The target is a Rieske domain-containing protein, and the sequence shown may be just one domain of it.

Target sequence: MEFTKVAEKNELLPNTMKMVVVGGKEVLISNVGGEFFAIANKCTHLGGSLAKGSLEGGIVTCPRHHAQFDAKTGQAVAEAKLGFIKMKVKDEPSYEVKVEGDSILVGMNE

Starting minibinder sequence: SKREVLARFRRVRRGVTRRKLRAALRAYARHTSGMVAEVMNVIADNVGNAKNRAQLLELVDIAIDIARHDIAADEQ

A model of the two together, with the target as the first chain:
């Protein structure tokens, strides 16, 4: 597993998130209550960017069809909504995060 | 083509019926693959469960949005 610096701690305020590119993949990094986490940025439903959605209470909501994921683990916690239709979605991959000094690093598996 | 079915969704919107919407959804699913095809077929499976015209129109608008994004993704 190889760790890549993706941001400084002061670039990611508590309860915010942003997309970064690591090894050619879009990764959503989040600060949840002062702790840093990383999951895949591409929503498993229809590929929306999770970074363009919302983060509240450690839950990321996709902007397209409101699928919800745990920001810490990537686990899907609410179904996508297609009008009155609810559709299960797959979990997002999650990645290891290290903090070294002021640097946030993400580990990518191959 | 996907663009032809997108235009078809827009025509269906002007006089929506369950039959027309389901057929357009199935047509789109045949032009694509993966999750987009699965979603179009899930919507098609549920068209009959719409309680009223407003719910049908909502499904048309969702289908249009999905098709637009799918076509844009093909183009980069």
């Amino acid at each position: 597993m190889e760790f890549t610096k993706v941001a400084e701690k002061n670039e990611l305020l508590p309860n915010t998130m942003k997309m970064v590119v690591v090894g050619g993949k879009e990764v959503l990094i989040s600060n949840v209550g002062g702790e840093f986490f990383a999951i895949a940025n591409k929503c498993t439903h229809l590929g929306g960017s999770l970074a363009k959605g919302s983060l509240e209470g450690g839950i990321v909501t996709c902007p397209r069809h409101h699928a919800q994921f745990d920001a810490k683990t990537g686990q899907a916690v609410a179904e996508a909504k297609l009008g009155f239709i609810k559709m299960k979605v797959k979990d997002e991959p999650s990645y290891e995060v290290k903090v070294e000094g002021d640097s946030i690093l993400v580990g990518m598996n191959e | 083509s996907k663009r032809e079915v997108l235009a078809r969704f827009r025509r269906v919107r002007r006089g929506v019926t369950r039959r027309k919407l389901r057929a357009a959804l199935r047509a789109y699913a045949r032009h694509t693959s993966g999750m987009v095809a699965e979603v179009m077929n899930v919507i098609a499976d549920n068209v009959g469960n719409a309680k009223n015209r407003a719910q049908l129109l909502e499904l048309v608008d969702i289908a249009i949005d999905i098709a637009r994004h799918d076509i844009a993704a093909d183009e980069q």

Nothing here is measured in the lab: all structures and effects on binding are computational predictions.

## Design 1: position 65

Changing aspartate 65 to glutamate, in the binder's fourth helix, leaves predicted binding about the same. Asp65 already forms a salt bridge with Arg64 in a target loop. Glutamate keeps that bridge and, being one methylene longer, also reaches the target's His65 to make a hydrogen bond. The extra bond brings no clear gain, so the starting design remains the baseline.

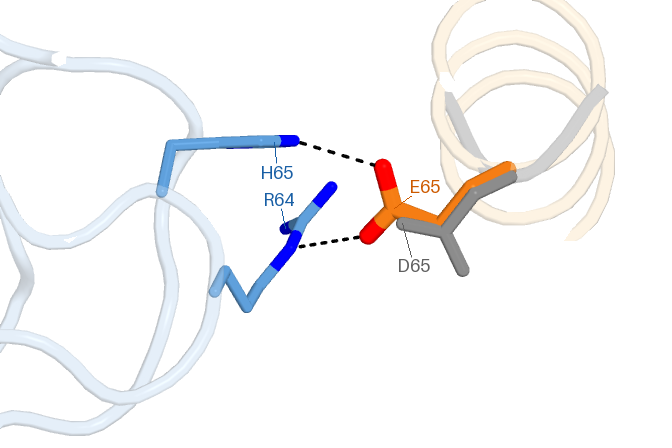
Aspartate 65 to glutamate beside target Arg64 and His65, with the old side chain in gray, the new one in orange and target residues in blue. Throughout, dashed lines are the polar contacts of just the one model drawn; the discussion ignores those that don't recur across predictions.

## Design 2: position 39

Substituting valine 39 to phenylalanine, in the binder's third helix, is predicted to impair binding severely. Val39 nestles against the target's Leu46, Leu82 and Met87. With phenylalanine there is no reliable model of the complex, so its contacts cannot be described. The likely problem is size: an aromatic ring suits hydrophobic neighbors chemically, but may not fit in the space valine occupies. Valine stays.

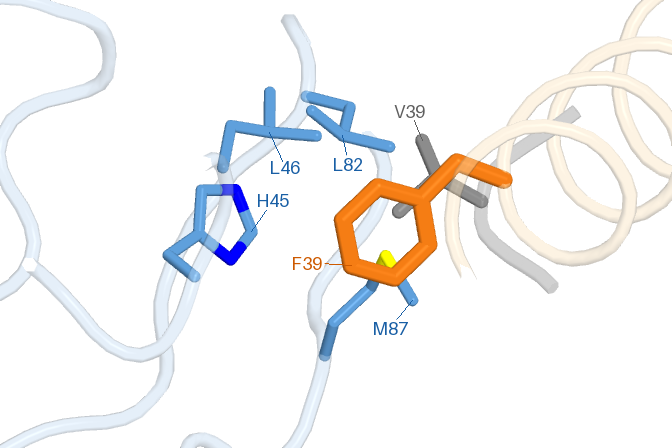
Valine 39 to phenylalanine, with target His45, Leu46, Leu82 and Met87.

## Design 3: positions 65 and 68

This design combines aspartate 65 to glutamate with arginine 68 to glutamate, and it is predicted to bind more tightly than the baseline. Glu65 again engages the target's Arg64 and His65, while the binder's Val39 picks up a contact with target His45. Position 68, also in the fourth helix, has no persistent contact with the target as either residue.

Since Glu65 alone makes little difference, Glu68 appears to matter, whether by itself or in partnership with it. The contacts don't show how, though replacing a positive charge with a negative one may make this helix more attractive to the target's Arg64. Both substitutions enter the baseline.

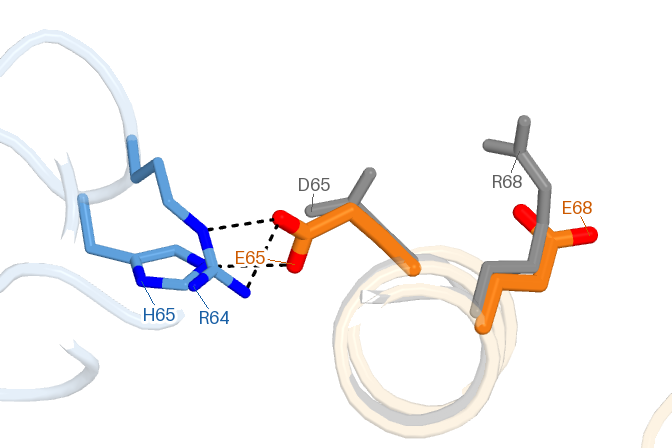
Aspartate 65 to glutamate and arginine 68 to glutamate, with target Arg64 and His65.

## Design 4: position 8

With arginine 8 to glutamine, the modelled interaction is essentially unchanged. This position is in the binder's first helix, and neither side chain makes lasting contact with the target. Removing a positive charge so far from the interface seems to matter little, and the baseline keeps Arg8.

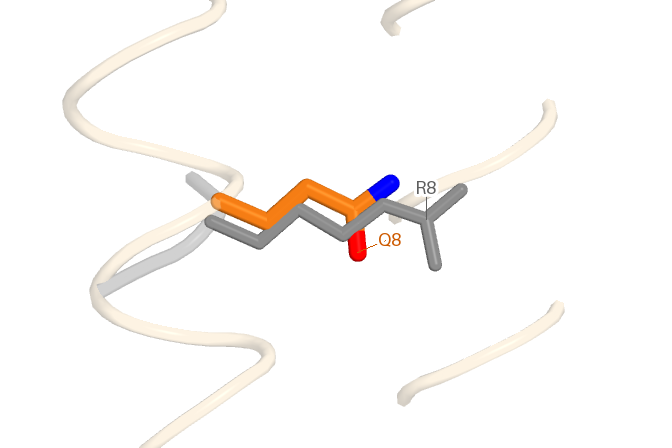
Arginine 8 to glutamine, with no target residue close enough to be drawn.

## Design 5: position 59

Leucine 59 to phenylalanine performs about as well as the baseline in silico. From the fourth helix, both side chains lie against the target's Phe84 and Ile85, although the binder's Ala50 loses its contact with Phe84 in the new model. This hydrophobic patch apparently has room for a ring but offers no net reward for one. Leu59 is retained.

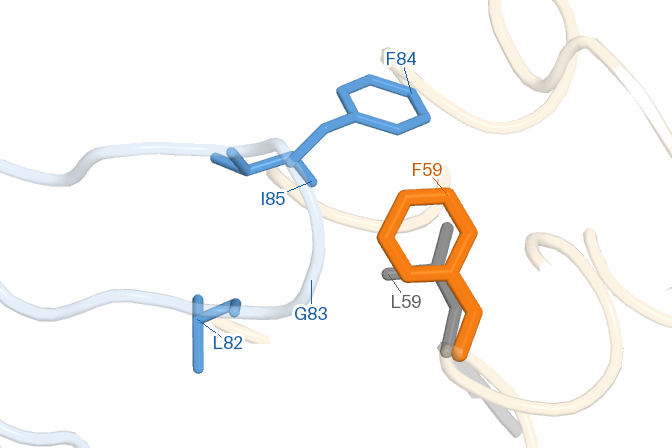
Leucine 59 to phenylalanine, with target Leu82, Gly83, Phe84 and Ile85.

## Design 6: position 35

Replacing methionine 35 with arginine is predicted to improve binding. Met35, in the third helix, rests against the target's His45 and Leu46. Arginine still touches Leu46 and adds hydrogen bonds to the backbone of target His45 and Lys88.

Backbone carbonyls in loops are often free to accept hydrogen bonds, and arginine offers donors at the end of a long, partly hydrophobic stem. The gain plausibly comes from tying those two loops to the binder while preserving some packing. Arg35 joins the baseline.

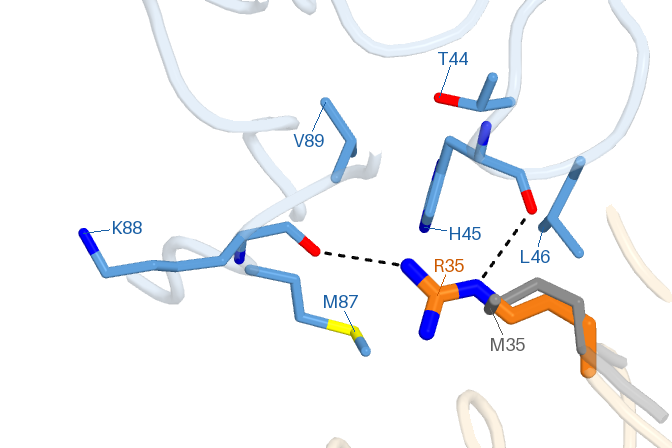
Methionine 35 to arginine, with target residues including His45, Leu46 and Lys88.

## Design 7: position 39

The substitution valine 39 to threonine is predicted to stabilize the complex. In the current baseline, Val39 contacts the target's Leu46 and Met87. Threonine keeps both, also reaches Leu82, and forms a hydrogen bond with target His45. Nearby, the binder's Val36 comes into contact with Leu46 as Arg35 gives that contact up.

Threonine has almost the same shape as valine, with a hydroxyl in place of one methyl. It can therefore probably satisfy the histidine without the crowding suspected for phenylalanine. Thr39 is carried forward.

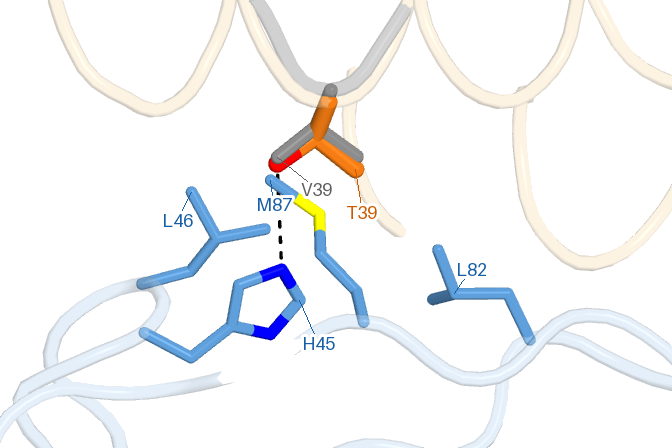
Valine 39 to threonine, with target His45, Leu46, Leu82 and Met87.

## Design 8: position 65

When glutamate 65 is changed to arginine, the modelled interaction gets much weaker. The salt bridge to target Arg64 and the hydrogen bond to target His65 disappear, and the new side chain only grazes the histidine. Placing one arginine opposite another probably turns attraction into repulsion.

The disturbance reaches the third helix, where Thr39 loses its hold on the target's His45 and Leu82, and Val36 leaves Leu46. A new contact between Arg35 and target Met87 does not make up for this, and Glu65 stays.

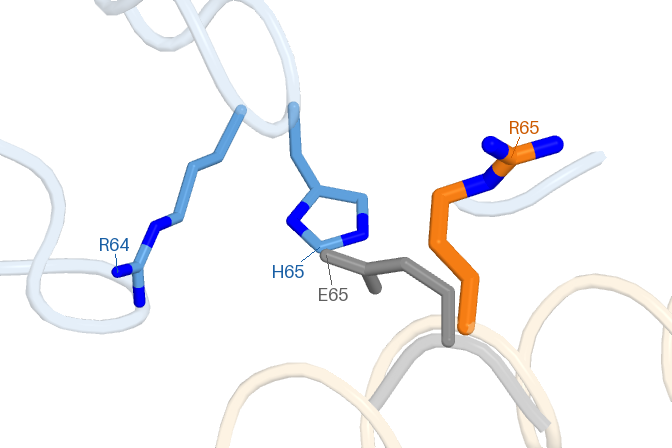
Glutamate 65 to arginine, with target Arg64 and His65.

## Design 9: positions 38 and 58

Together, glutamate 38 to isoleucine and glutamate 58 to glutamine underperform the baseline in silico. Glu38, in the third helix, lies along the target's Met87, whereas isoleucine hardly reaches it. Gln58, in the fourth helix, keeps the contact glutamate makes with target Gly83. Elsewhere, the binder's Arg35 loses its packing and backbone hydrogen bond with target His45, and Thr39 parts from Leu82.

The altered contacts point toward position 38, but the two substitutions are not separated here, and each removes a negative charge. Neither is kept.

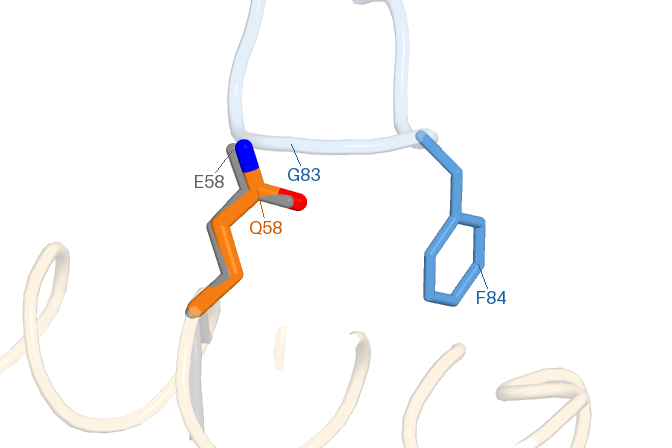
Glutamate 58 to glutamine, with target Gly83 and Phe84.

## Design 10: position 65

Glutamate 65 to proline is predicted to destabilize the complex substantially. Proline makes no sustained contact with the target, so the links to Arg64 and His65 are gone. The binder's Thr39 also loses its hydrogen bond to target His45 and its packing with Leu46 and Leu82. Besides lacking a charge, proline has no backbone NH to donate within a helix, so it may distort the fourth helix too. The baseline is unchanged.

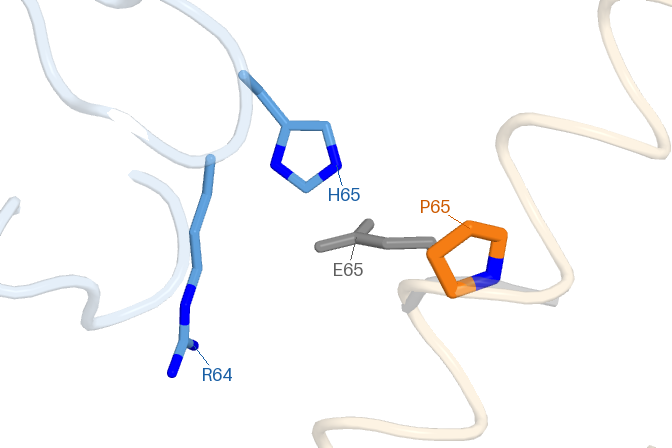
Glutamate 65 to proline, with target Arg64 and His65.

## Design 11: position 38

A design carrying glutamate 38 to phenylalanine is predicted to bind more weakly. The ring contacts target Met87, as glutamate does. However, the binder's Arg35 no longer lies against target His45 or bonds to the Lys88 backbone, and Val36 loses Leu46.

Both hydrophobic replacements at position 38 thus coincide with an unsettled Arg35. One possibility is that Glu38, about a helical turn away, helps hold the arginine in place. Glutamate is retained.

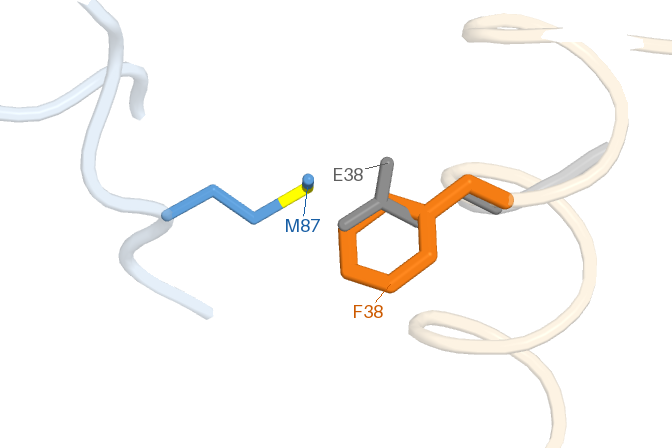
Glutamate 38 to phenylalanine, with target Met87.

## Design 12: position 65

Swapping glutamate 65 for histidine is predicted to impair binding heavily. The new histidine does touch the target, bonding to the backbone of Arg64 and leaning against the target's own His65, but the salt bridge is lost. So are the contacts of binder Thr39 with target His45 and Leu82, and of Val36 with Leu46. A mostly neutral hydrogen-bonding group seems a poor stand-in for a negative charge here, and the substitution is dropped.

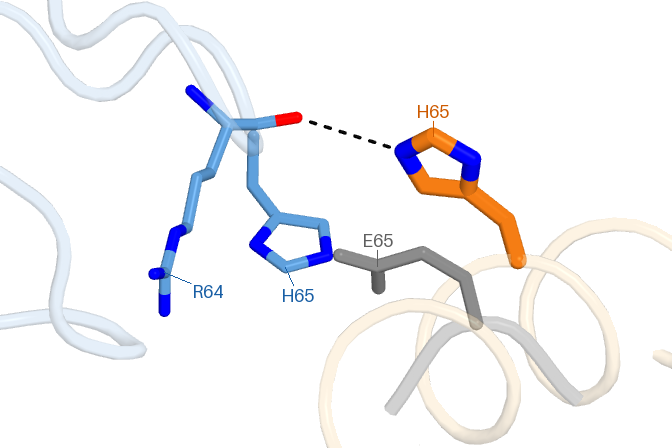
Glutamate 65 to histidine, with target Arg64 and His65.

## Design 13: position 58

Changing glutamate 58 to serine has no clear effect on predicted binding. Glu58 rests against target Gly83, which the shorter serine only brushes. Neither the length nor the charge of this side chain seems important, which strengthens the suspicion that Ile38 is the trouble in design 9. The baseline keeps Glu58.

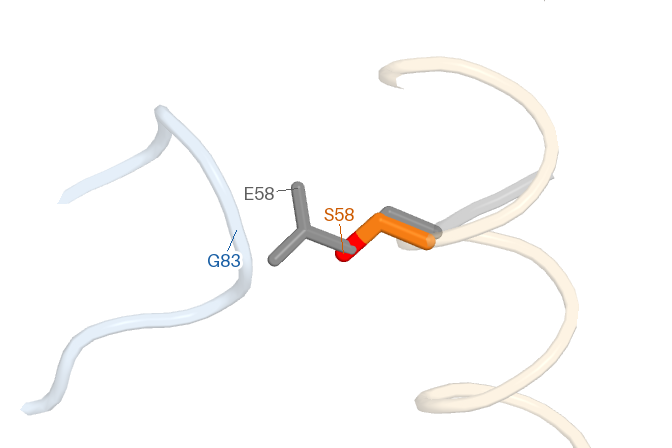
Glutamate 58 to serine, with target Gly83.

## Design 14: positions 43 and 69

With isoleucine 43 to leucine and histidine 69 to aspartate, the design falls far below the baseline in silico. Ile43, in the third helix, spans the target's Leu82 and Ile85, while leucine contacts only Leu82. His69, in the fourth helix, both lies against and hydrogen-bonds to target Arg64, while aspartate scarcely reaches it despite the complementary charge. The binder's Val36, Thr39 and Ile66 also lose contacts, with target Leu46, Leu82 and His65 respectively.

Either substitution could be responsible, since each gives up an existing fit. Neither is carried forward.

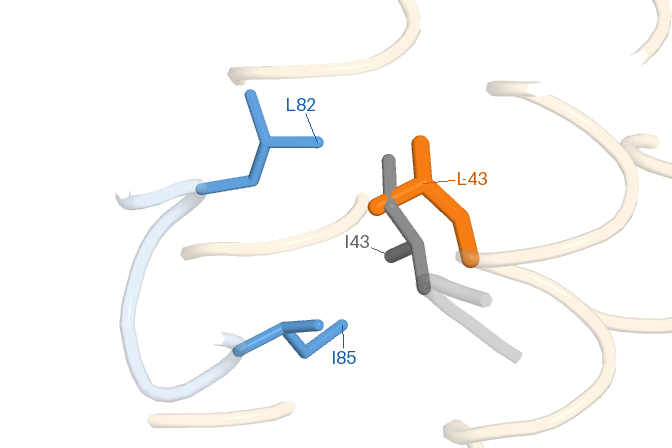
Isoleucine 43 to leucine, with target Leu82 and Ile85.

## Design 15: positions 35 and 39

Pairing arginine 35 to histidine with threonine 39 to glutamine makes the modelled interaction far weaker. His35 only skims target Thr44, without arginine's hydrogen bonds to the His45 and Lys88 backbone. Gln39 bonds to the backbone of target His45 and still touches Met87, but loses Leu46 and Leu82. The binder's Val36, Glu38 and Ile66 shed contacts as well.

Histidine may be too short for one site and glutamine too long for the other, though their effects cannot be told apart. Arg35 and Thr39 remain.

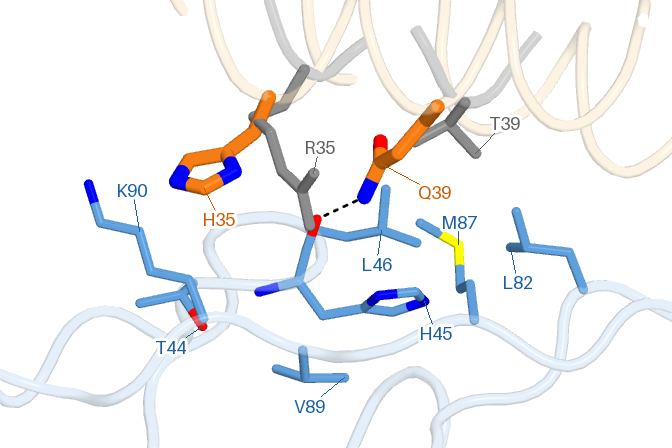
Arginine 35 to histidine and threonine 39 to glutamine, with target residues including Thr44, His45, Leu46, Leu82 and Met87.

## Design 16: position 65

Glutamate 65 to lysine is predicted to bind much more weakly than the baseline. Lysine finds no stable partner on the target in place of Arg64 and His65. The binder's Thr39 again loses target His45 and Leu82, and Ile66 loses His65. Arginine, proline, histidine and lysine all forfeit the salt bridge that aspartate and glutamate make, so the negative charge is the likely common factor. Glu65 stays.

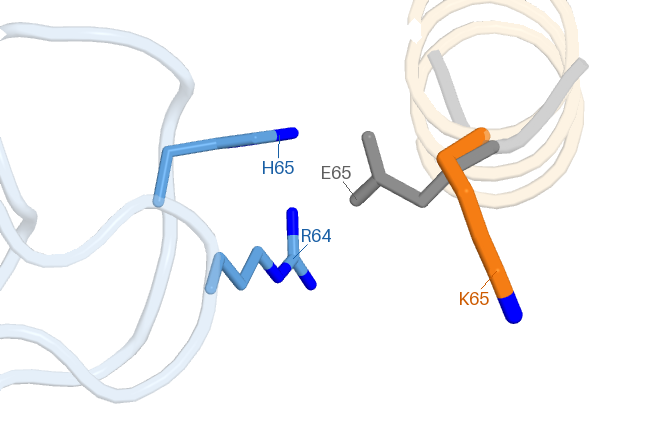
Glutamate 65 to lysine, with target Arg64 and His65.

## Design 17: positions 38 and 66

The combination of glutamate 38 to lysine and isoleucine 66 to aspartate is predicted to destabilize the complex greatly. Lys38 still contacts target Met87. Ile66, in the fourth helix, sits against the target's Leu46 and His65; aspartate keeps touching Leu46, forms a salt bridge with Arg64 and hydrogen-bonds to His65. Meanwhile, the binder's Glu65 loses its own bond to that histidine, and Thr39 loses Met87. Arg35 gains a contact with target Thr44 but releases the Lys88 backbone.

New polar contacts do not guarantee a gain. Asp66 may compete with Glu65 and pay a price for placing a charge beside a leucine, while Lys38 may repel Arg35. The blame cannot be assigned, and neither substitution is kept.

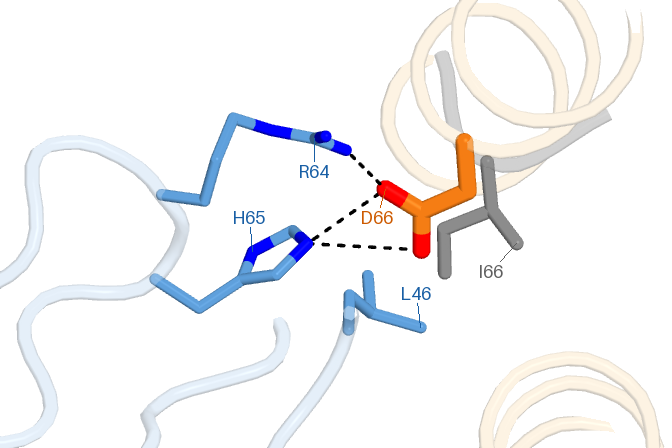
Isoleucine 66 to aspartate, with target Leu46, Arg64 and His65.

## What the predictions favor

The best design overall is design 7, which carries Arg35, Thr39, Glu65 and Glu68. It is predicted to bind far more tightly than the starting design, and its interface is modelled with confidence.

Final sequence: SKREVLARFRRVRRGVTRRKLRAALRAYARHTSGRVAETMNVIADNVGNAKNRAQLLELVDIAIEIAEHDIAADEQ

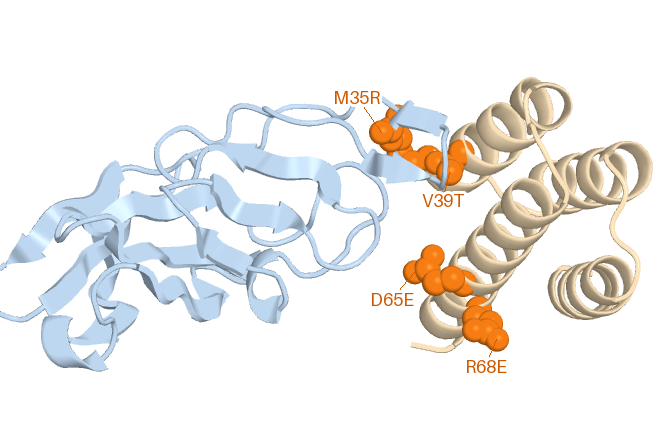
The final complex, with the target in pale blue, the binder in pale orange and the side chains that differ from the start as orange spheres.

The predictions favor a binder whose third and fourth helices cover the target's hydrophobic residues and meet the neighboring loops with well-placed polar groups. Binder Val36, Val42, Ile43, Leu59, Ile62 and Ile66 supply nonpolar contact with target Leu46, Leu82, Phe84, Ile85 and Met87, though most are not tested individually. Near target His45, position 35 does best with a long hydrogen-bond donor such as arginine, and position 39 with the small, branched threonine. Opposite target Arg64, position 65 needs an acidic side chain, accompanied in the best design by Glu68 and His69. Glutamate is also the preferred residue among those tried at 38, while positions 8, 58 and 59 show some tolerance.

The models argue against a bulky ring at 39, a hydrophobic replacement at 38, and a positive charge, histidine or proline at 65. Aspartate at 66 or 69 also calls for caution, although each is tested only alongside another substitution.